# Tuning a minibinder's interface with Maturase K

The target is Maturase K from Bacillaceae, and the sequence used here may be a single domain of the protein.

Target sequence: MSAIKEYDRYDILSSQFPFKKIPVDCSEYDSLKRIFHFLLEHTDIYYLVFLKEEMLVQYLKYHQSMHFRLISFAQAVSDIKIFTLYLRNNKRINKELKLDVSLQNYNFWINL

The site is largely nonpolar. Target helices present Phe73, Ala74, Val77, Tyr106, Trp109 and Ile110, along with the polar Gln64, while a loop contributes Leu103 and Gln104.

The starting minibinder, 84 residues long: SELGRALTKLFQEAMANATSDASFAKARRANADVASVLQLDLKNALADPKATEEEKASLRDGIRLLKIMLKEIDRRHREFRAQN

Here is the predicted structure of the unmutated complex.
């Protein structure tokens, strides 16, 4: 019952990513796939329109630890930039997140 | 440069908040995180035939500045501990 519900969520959430439109061997595919699996495992959303900025902050914090070196922190920041651009440019989602990972946002870097 | 000014401001904000061992640790973490991002940006610029020499030089200078700032964070942390 829980496994069946999670399978449906997998398909629903996955369908909102461009996995069928981009090559599996490009770096963008890998970046979006990492974020997809993080959202699936660490949040309860079914639709990207309900994505919250704090979920992406948690993605960065998850990869900030030296003990969890699946990818570098710099790659995690790059993944977020790729994903937020996708959200902004997807006409059905058209979501502008307020998360600012530029160096001008000093409070973000100091407090992360 | 724009990058140098942003890094200097980040350092100034970090040092303004450096009042404990924990806040000095935060300053080091922020320095390391930004350095990691600039190193990846440089790696990508070196692989990109469209990247200019000016862009690469700016990134190298930023990385060098972060190393200087890290040494200064360590020096100020030692000074803080000597006084507390």

On the binder's helix 1, Lys9, Leu10 and Glu13 gather around target Tyr106. On its helix 2, Arg29, Asp33, Val34, Val37 and Leu40 follow the target surface from Gln64 across Trp109 to Ala74.

All structures and outcomes here come from computational predictions of the interface, not from measurements. Each design is built from and compared with the current lead, initially the starting sequence.

## Design 1: A6Q

Binder Ala6, on helix 1, only grazes target Leu103 and Gln104. A6Q is predicted to have a neutral influence on binding, so the lead stays. The glutamine rests against Leu103, but that contact seems to add little here.

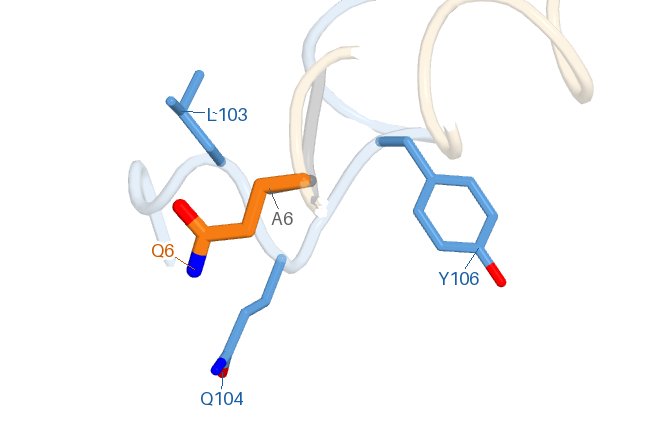
A6Q with target Leu103, Gln104 and Tyr106, showing the old side chain in gray, the new one in orange and target residues in blue. Throughout, dashed lines are the polar contacts of just the one model drawn; the text goes by what most predictions agree on, which may be fewer bonds.

## Design 2: D33W and L40N

Binder Asp33 hydrogen-bonds to target Gln64 and lies against Phe73 and Trp109, while binder Leu40 covers target Ala74. The short version for D33W with L40N: likely worse binding. The complex cannot be modelled reliably, so there are no new contacts to read. Losing either the polar partner for Gln64 or the nonpolar cover for Ala74 could be responsible.

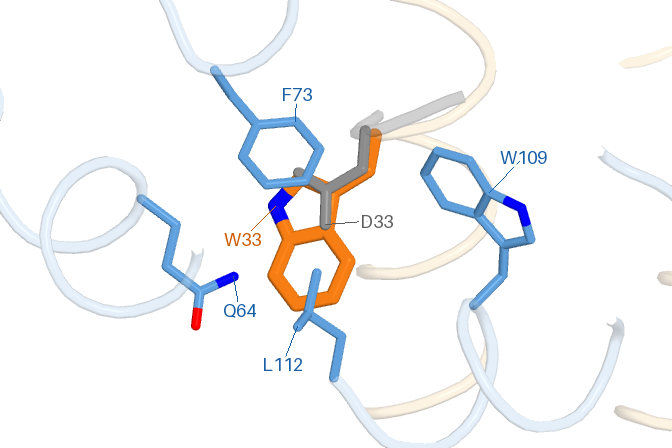
D33W with target Gln64, Phe73, Trp109 and Leu112.

## Design 3: A6W

Tryptophan replaces binder Ala6, whose methyl group just reaches target Leu103 and Gln104. With A6W, the binder is expected to bind less tightly. Its placement becomes uncertain, but since glutamine is tolerated here, a rigid indole may be too bulky beside the loop.

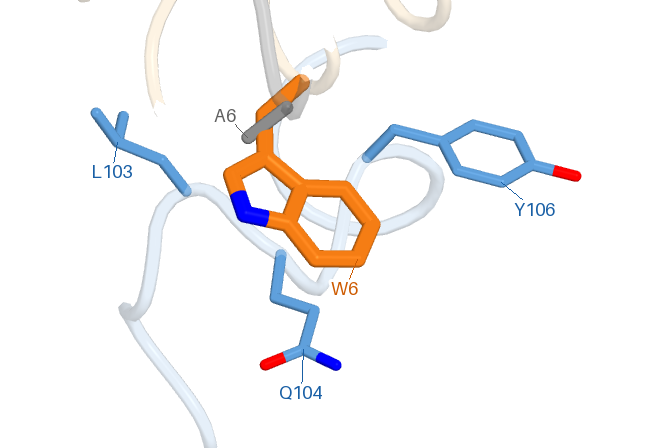
A6W beside target Leu103, Gln104 and Tyr106.

## Design 4: A6M and V37H

This design changes binder Ala6, beside the target loop, and binder Val37, which nestles among target Ala74, Val77 and Trp109. The predicted outcome of A6M with V37H is a strongly destabilized complex. No dependable arrangement emerges. A polar imidazole plausibly suits valine's nonpolar niche poorly, although the methionine may also contribute.

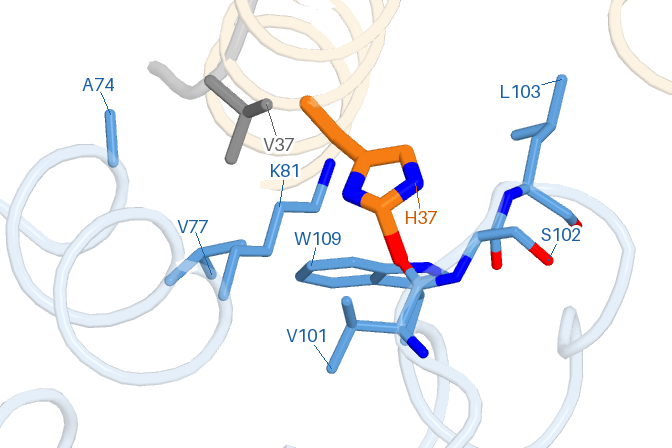
V37H among target residues including Ala74, Val77, Leu103 and Trp109.

## Design 5: E13Y and D33W

Binder Glu13 leans on target Tyr106, and binder Asp33 meets target Gln64, Phe73 and Trp109. Together, E13Y and D33W neither favor nor disfavor predicted binding.

The tyrosine keeps the Tyr106 contact, reaches target Ile110 and hydrogen-bonds to target Asn107. The tryptophan extends to target Leu112 but gives up the Gln64 hydrogen bond. Elsewhere on the binder, Ala30 gains contact with target Ile110, Arg29 leaves target Gln64 and Val37 leaves target Trp109. Gains and losses appear to cancel, a reminder that new contacts can come at the expense of old ones.

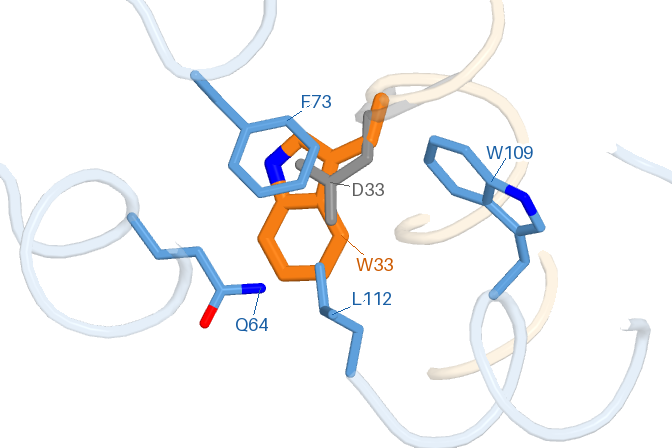
D33W near target Gln64, Phe73, Trp109 and Leu112.

## Design 6: D33N, V34N and L40F

Along helix 2, binder Asp33 bonds to target Gln64, Val34 touches target Leu103 and Trp109, and Leu40 meets target Ala74. The short version for D33N, V34N and L40F: likely much worse binding. The prediction offers no trustworthy geometry. Burying an amide in place of Val34 could be costly, but the three effects cannot be separated.

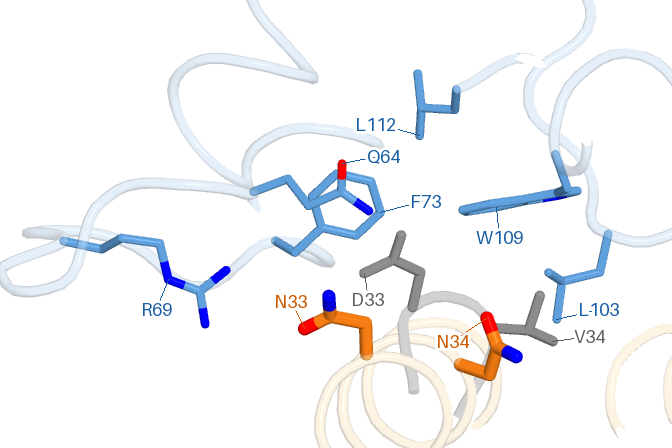
D33N and V34N with target residues including Gln64, Phe73, Leu103 and Trp109.

## Design 7: E13D, S36R and V37S

On the binder, Glu13 contacts target Tyr106, Ser36 skims target Ala74, and Val37 sits against target Ala74, Val77 and Trp109. With E13D, S36R and V37S, the binder is expected to bind far less tightly. Its position is unresolved. Serine may leave the nonpolar patch poorly covered, and the long arginine or shortened acid could add to the cost.

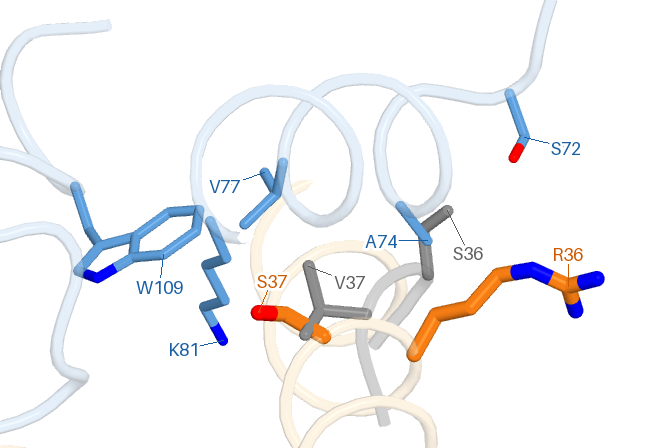
V37S and S36R with target Ser72, Ala74, Val77, Lys81 and Trp109.

## Design 8: E2F and S36T

Binder Glu2, at the start of helix 1, makes only glancing contact with target Gln104, as binder Ser36 does with target Ala74. The computed outcome of E2F with S36T is a less stable complex. Without a reliable structure, contacts cannot explain the loss.

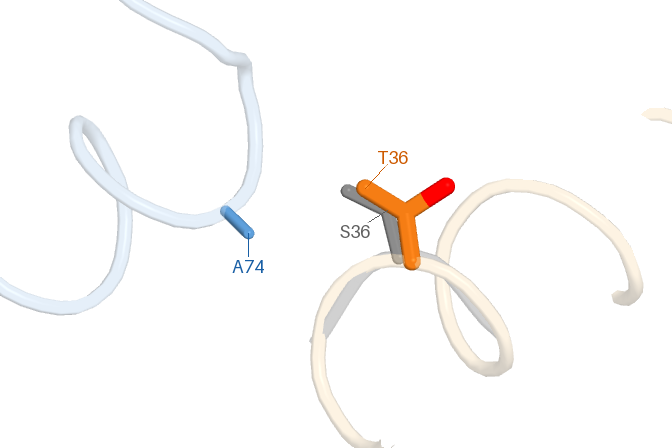
S36T beside target Ala74.

## Design 9: L10F

Binder Leu10 lies against target Tyr106 and Ile110. L10F has a neutral influence on modelled binding. Phenylalanine keeps both partners, and binder Ala30 also reaches Ile110. This surface appears to accept either nonpolar side chain, with no clear reward for a ring.

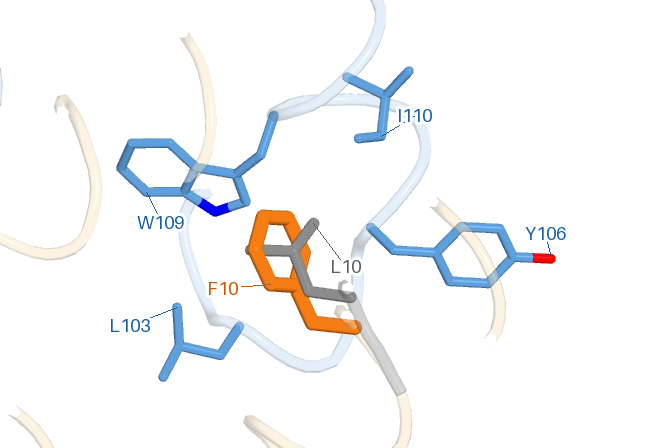
L10F among target Leu103, Tyr106, Trp109 and Ile110.

## Design 10: K9L

Binder Lys9 rests on target Tyr106. The short version for K9L: likely no change in binding. Leucine makes no consistent target contact, while binder Glu13 picks up target Ile110. Either the lysine contact is worth little or the new one offsets its loss.

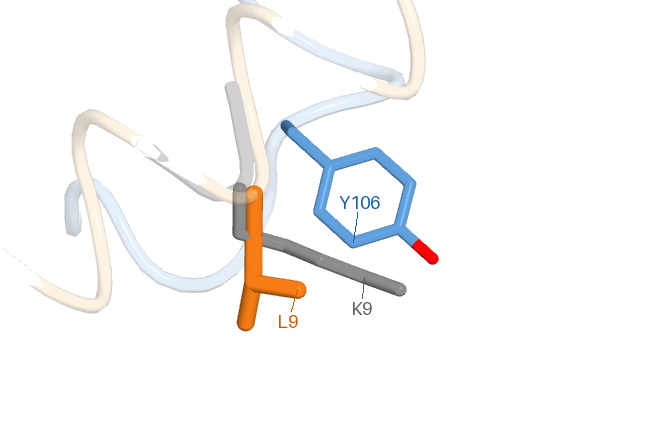
K9L with target Tyr106.

## Design 11: K9W, V37Y and L40S

Binder Lys9 touches target Tyr106, and binder Val37 and Leu40 share the patch around target Ala74. With K9W, V37Y and L40S, binding is expected to be much weaker, and no credible docking arrangement remains. Histidine, serine and tyrosine at binder position 37 have each accompanied a large loss. That suggests a need for a compact nonpolar residue, although none is tested alone.

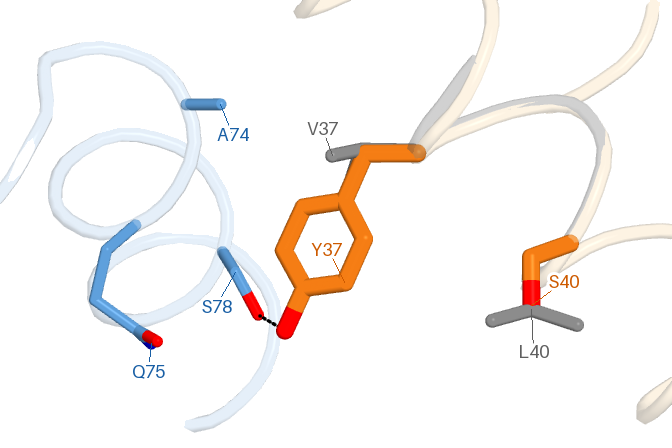
V37Y and L40S with target Ala74, Gln75 and Ser78, the old binder superimposed on the new pose.

## Design 12: D33N and V34L

Binder Asp33 and Val34 both touch target Trp109, with the former also bonding to target Gln64 and the latter reaching target Leu103. The predicted outcome of D33N with V34L is a complex of about the same stability.

Asparagine stays against target Phe73 and Trp109 without the hydrogen bond, and leucine keeps Trp109 but loses Leu103. Other binder residues adjust: Leu10 reaches target Trp109, Ser36 bonds to the backbone of target Ala74, and Val37 trades target Val77 for Phe73. The rearrangement seems to break even.

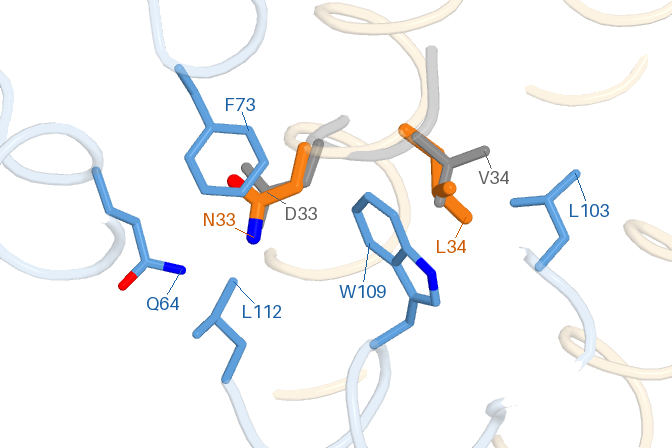
D33N and V34L with target Gln64, Phe73, Leu103, Trp109 and Leu112.

## Design 13: K9M

Methionine replaces binder Lys9 against target Tyr106, offering a similarly flexible chain without the charge. K9M is predicted to leave binding about where it is. The Tyr106 contact persists, binder Glu13 gains target Ile110, and binder Val37 loses target Trp109. The positive charge therefore looks dispensable.

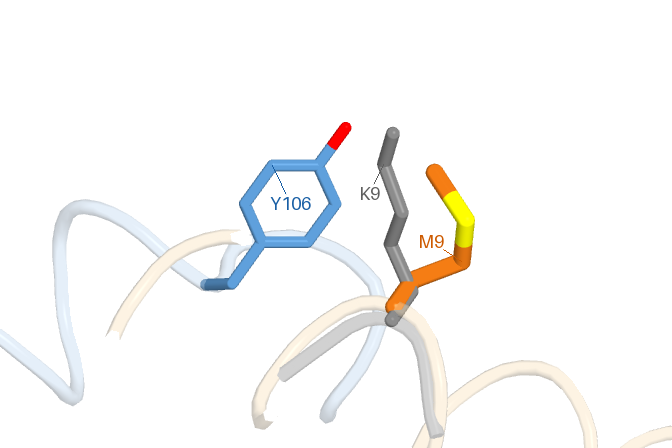
K9M beside target Tyr106.

## Design 14: D33N

Binder Asp33, hydrogen-bonded to target Gln64 and flanked by target Phe73 and Trp109, now changes alone. The short version for D33N: likely better binding. This design becomes the current lead.

Asparagine keeps both aromatic contacts, and binder Val37 gains Phe73, even though the Gln64 hydrogen bond disappears. A neutral amide is probably cheaper to remove from water beside these rings than a carboxylate. The comparison also suggests that V34L cancels this benefit in design 12.

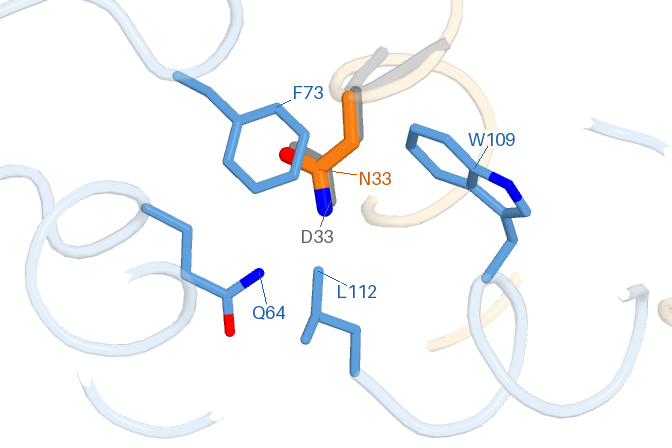
D33N among target Gln64, Phe73, Trp109 and Leu112.

## Design 15: K9T

In the lead carrying D33N, binder Lys9 still contacts target Tyr106. With K9T, the binder is expected to bind about as tightly, so the lead is unchanged. The shorter threonine also reaches Tyr106, consistent with a tolerant position.

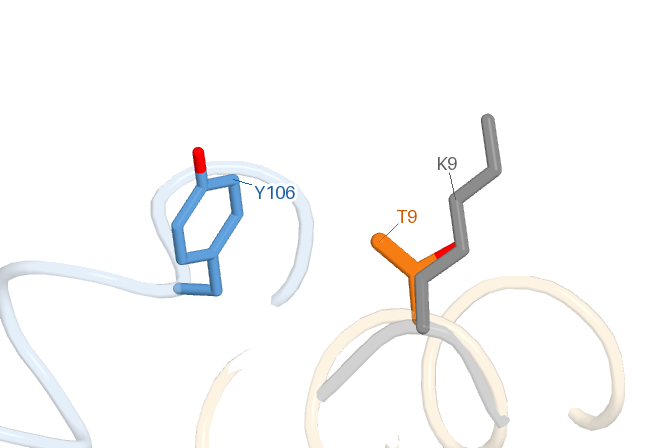
K9T next to target Tyr106.

## Design 16: A14W

In the current lead, binder Ala14 on helix 1 sits against target Ile110. The modelled outcome of A14W is a destabilized complex. Tryptophan also touches Ile110, but binder Leu10 no longer does. The large ring may disrupt packing that the small alanine permits.

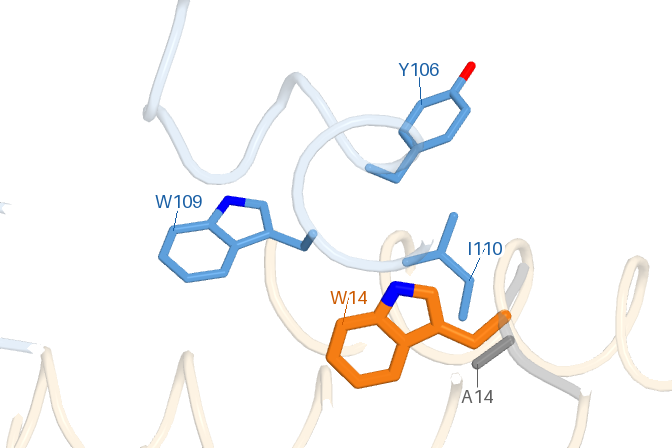
A14W with target Tyr106, Trp109 and Ile110.

## Design 17: K9T and R29Q

Binder Lys9 lies on target Tyr106, and binder Arg29 on target Gln64. K9T and R29Q together are predicted to favor binding, and both join D33N in the current lead.

Each new side chain keeps its predecessor's partner. Binder Asn33 now hydrogen-bonds to Gln64, while binder Val37 loses target Val77. Because K9T alone is neutral, the gain probably comes from R29Q or from the pairing. The smaller, uncharged glutamine may let the neighboring amides align.

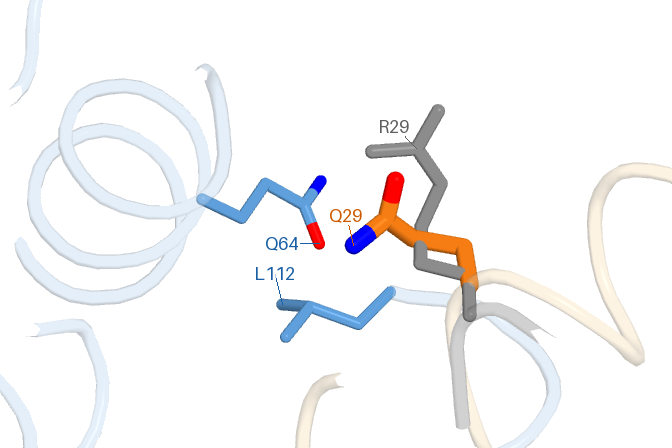
R29Q with target Gln64 and Leu112.

## Design 18: E13V, Q29S and S36T

In the current lead, Glu13 touches target Tyr106, Gln29 touches target Gln64, and Ser36 hydrogen-bonds to the backbone of target Ala74. The short version for E13V, Q29S and S36T: likely far worse binding.

Valine retains Tyr106, and binder Ala30 gains target Ile110. The new serine bonds to Gln64, but binder Asn33 stops doing so, and threonine touches Ala74 without the backbone bond. Losing those established hydrogen bonds may explain the drop, though no single mutation can be blamed.

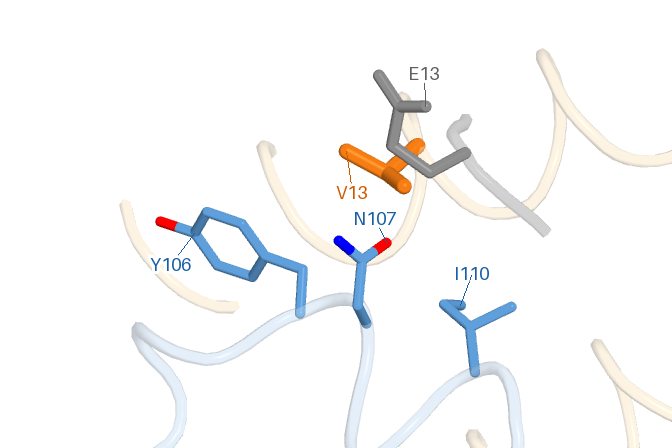
E13V with target Tyr106, Asn107 and Ile110.

## Design 19: A6Q, E13L and M69Y

On the binder, Ala6 brushes target Leu103 and Gln104, Glu13 contacts target Tyr106, and Met69 on helix 3 has no persistent target contact. With A6Q, E13L and M69Y, the binder is expected to bind more tightly, and all three enter the lead.

Glutamine settles against Leu103, leucine lies on Tyr106, and the new tyrosine finds no steady partner. Binder Lys26 gains a hydrogen bond to the backbone of target Leu112. Leucine may suit the aromatic surface better than glutamate, and A6Q alone is neutral in the starting sequence, but the credit here belongs to the set.

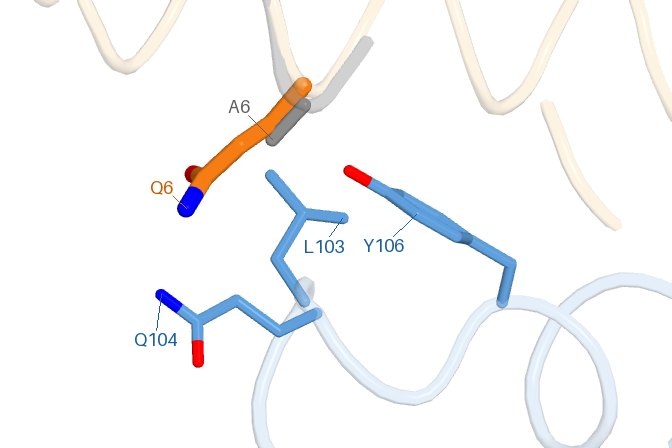
A6Q near target Leu103, Gln104 and Tyr106.

## The final lead

Design 19 is the best overall, with far better predicted binding than the start. It carries A6Q, K9T, E13L, R29Q, D33N and M69Y.

Final sequence: SELGRQLTTLFQLAMANATSDASFAKARQANANVASVLQLDLKNALADPKATEEEKASLRDGIRLLKIYLKEIDRRHREFRAQN

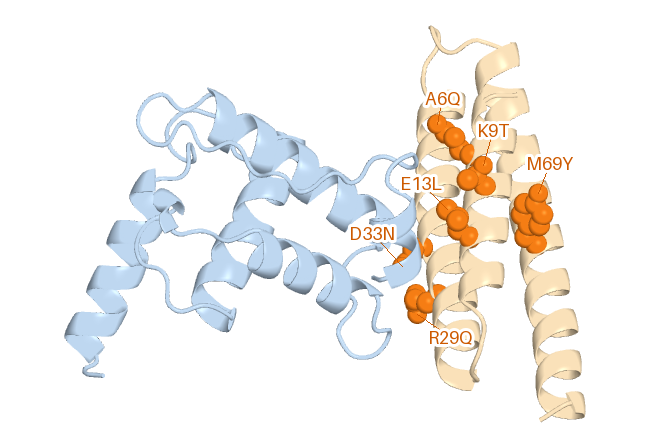
The whole final complex, with the target in pale blue, the binder in pale orange and side chains that differ from the start as orange spheres.

## What this target wants from a binder

On binder helix 2, the predictions favor neutral amides at positions 29 and 33, facing target Gln64. Asn33, which also lies against target Phe73 and Trp109, has the clearest individual support. The favored designs keep nonpolar residues further along: Val34 against target Leu103 and Trp109, Val37 against target Phe73 and Ala74, and Leu40 against target Ala74. Binder Ser36 adds a hydrogen bond to the target backbone at Ala74, and binder Lys26 does so at Asn111 and Leu112.

On binder helix 1, the best model places Leu10 and Leu13 around target Tyr106, with Leu10 also reaching target Ile110, and sets Gln6 and Leu7 against target Leu103. Binder position 9 accepts several side chains, and position 10 also accepts phenylalanine.

The predictions disfavor tryptophan at binder positions 6 and 14. Less certainly, since the evidence comes from combined mutations, they argue against polar or bulkier replacements for binder Val34, Val37 and Leu40, and against changes that sacrifice the hydrogen bonds of binder Asn33 and Ser36.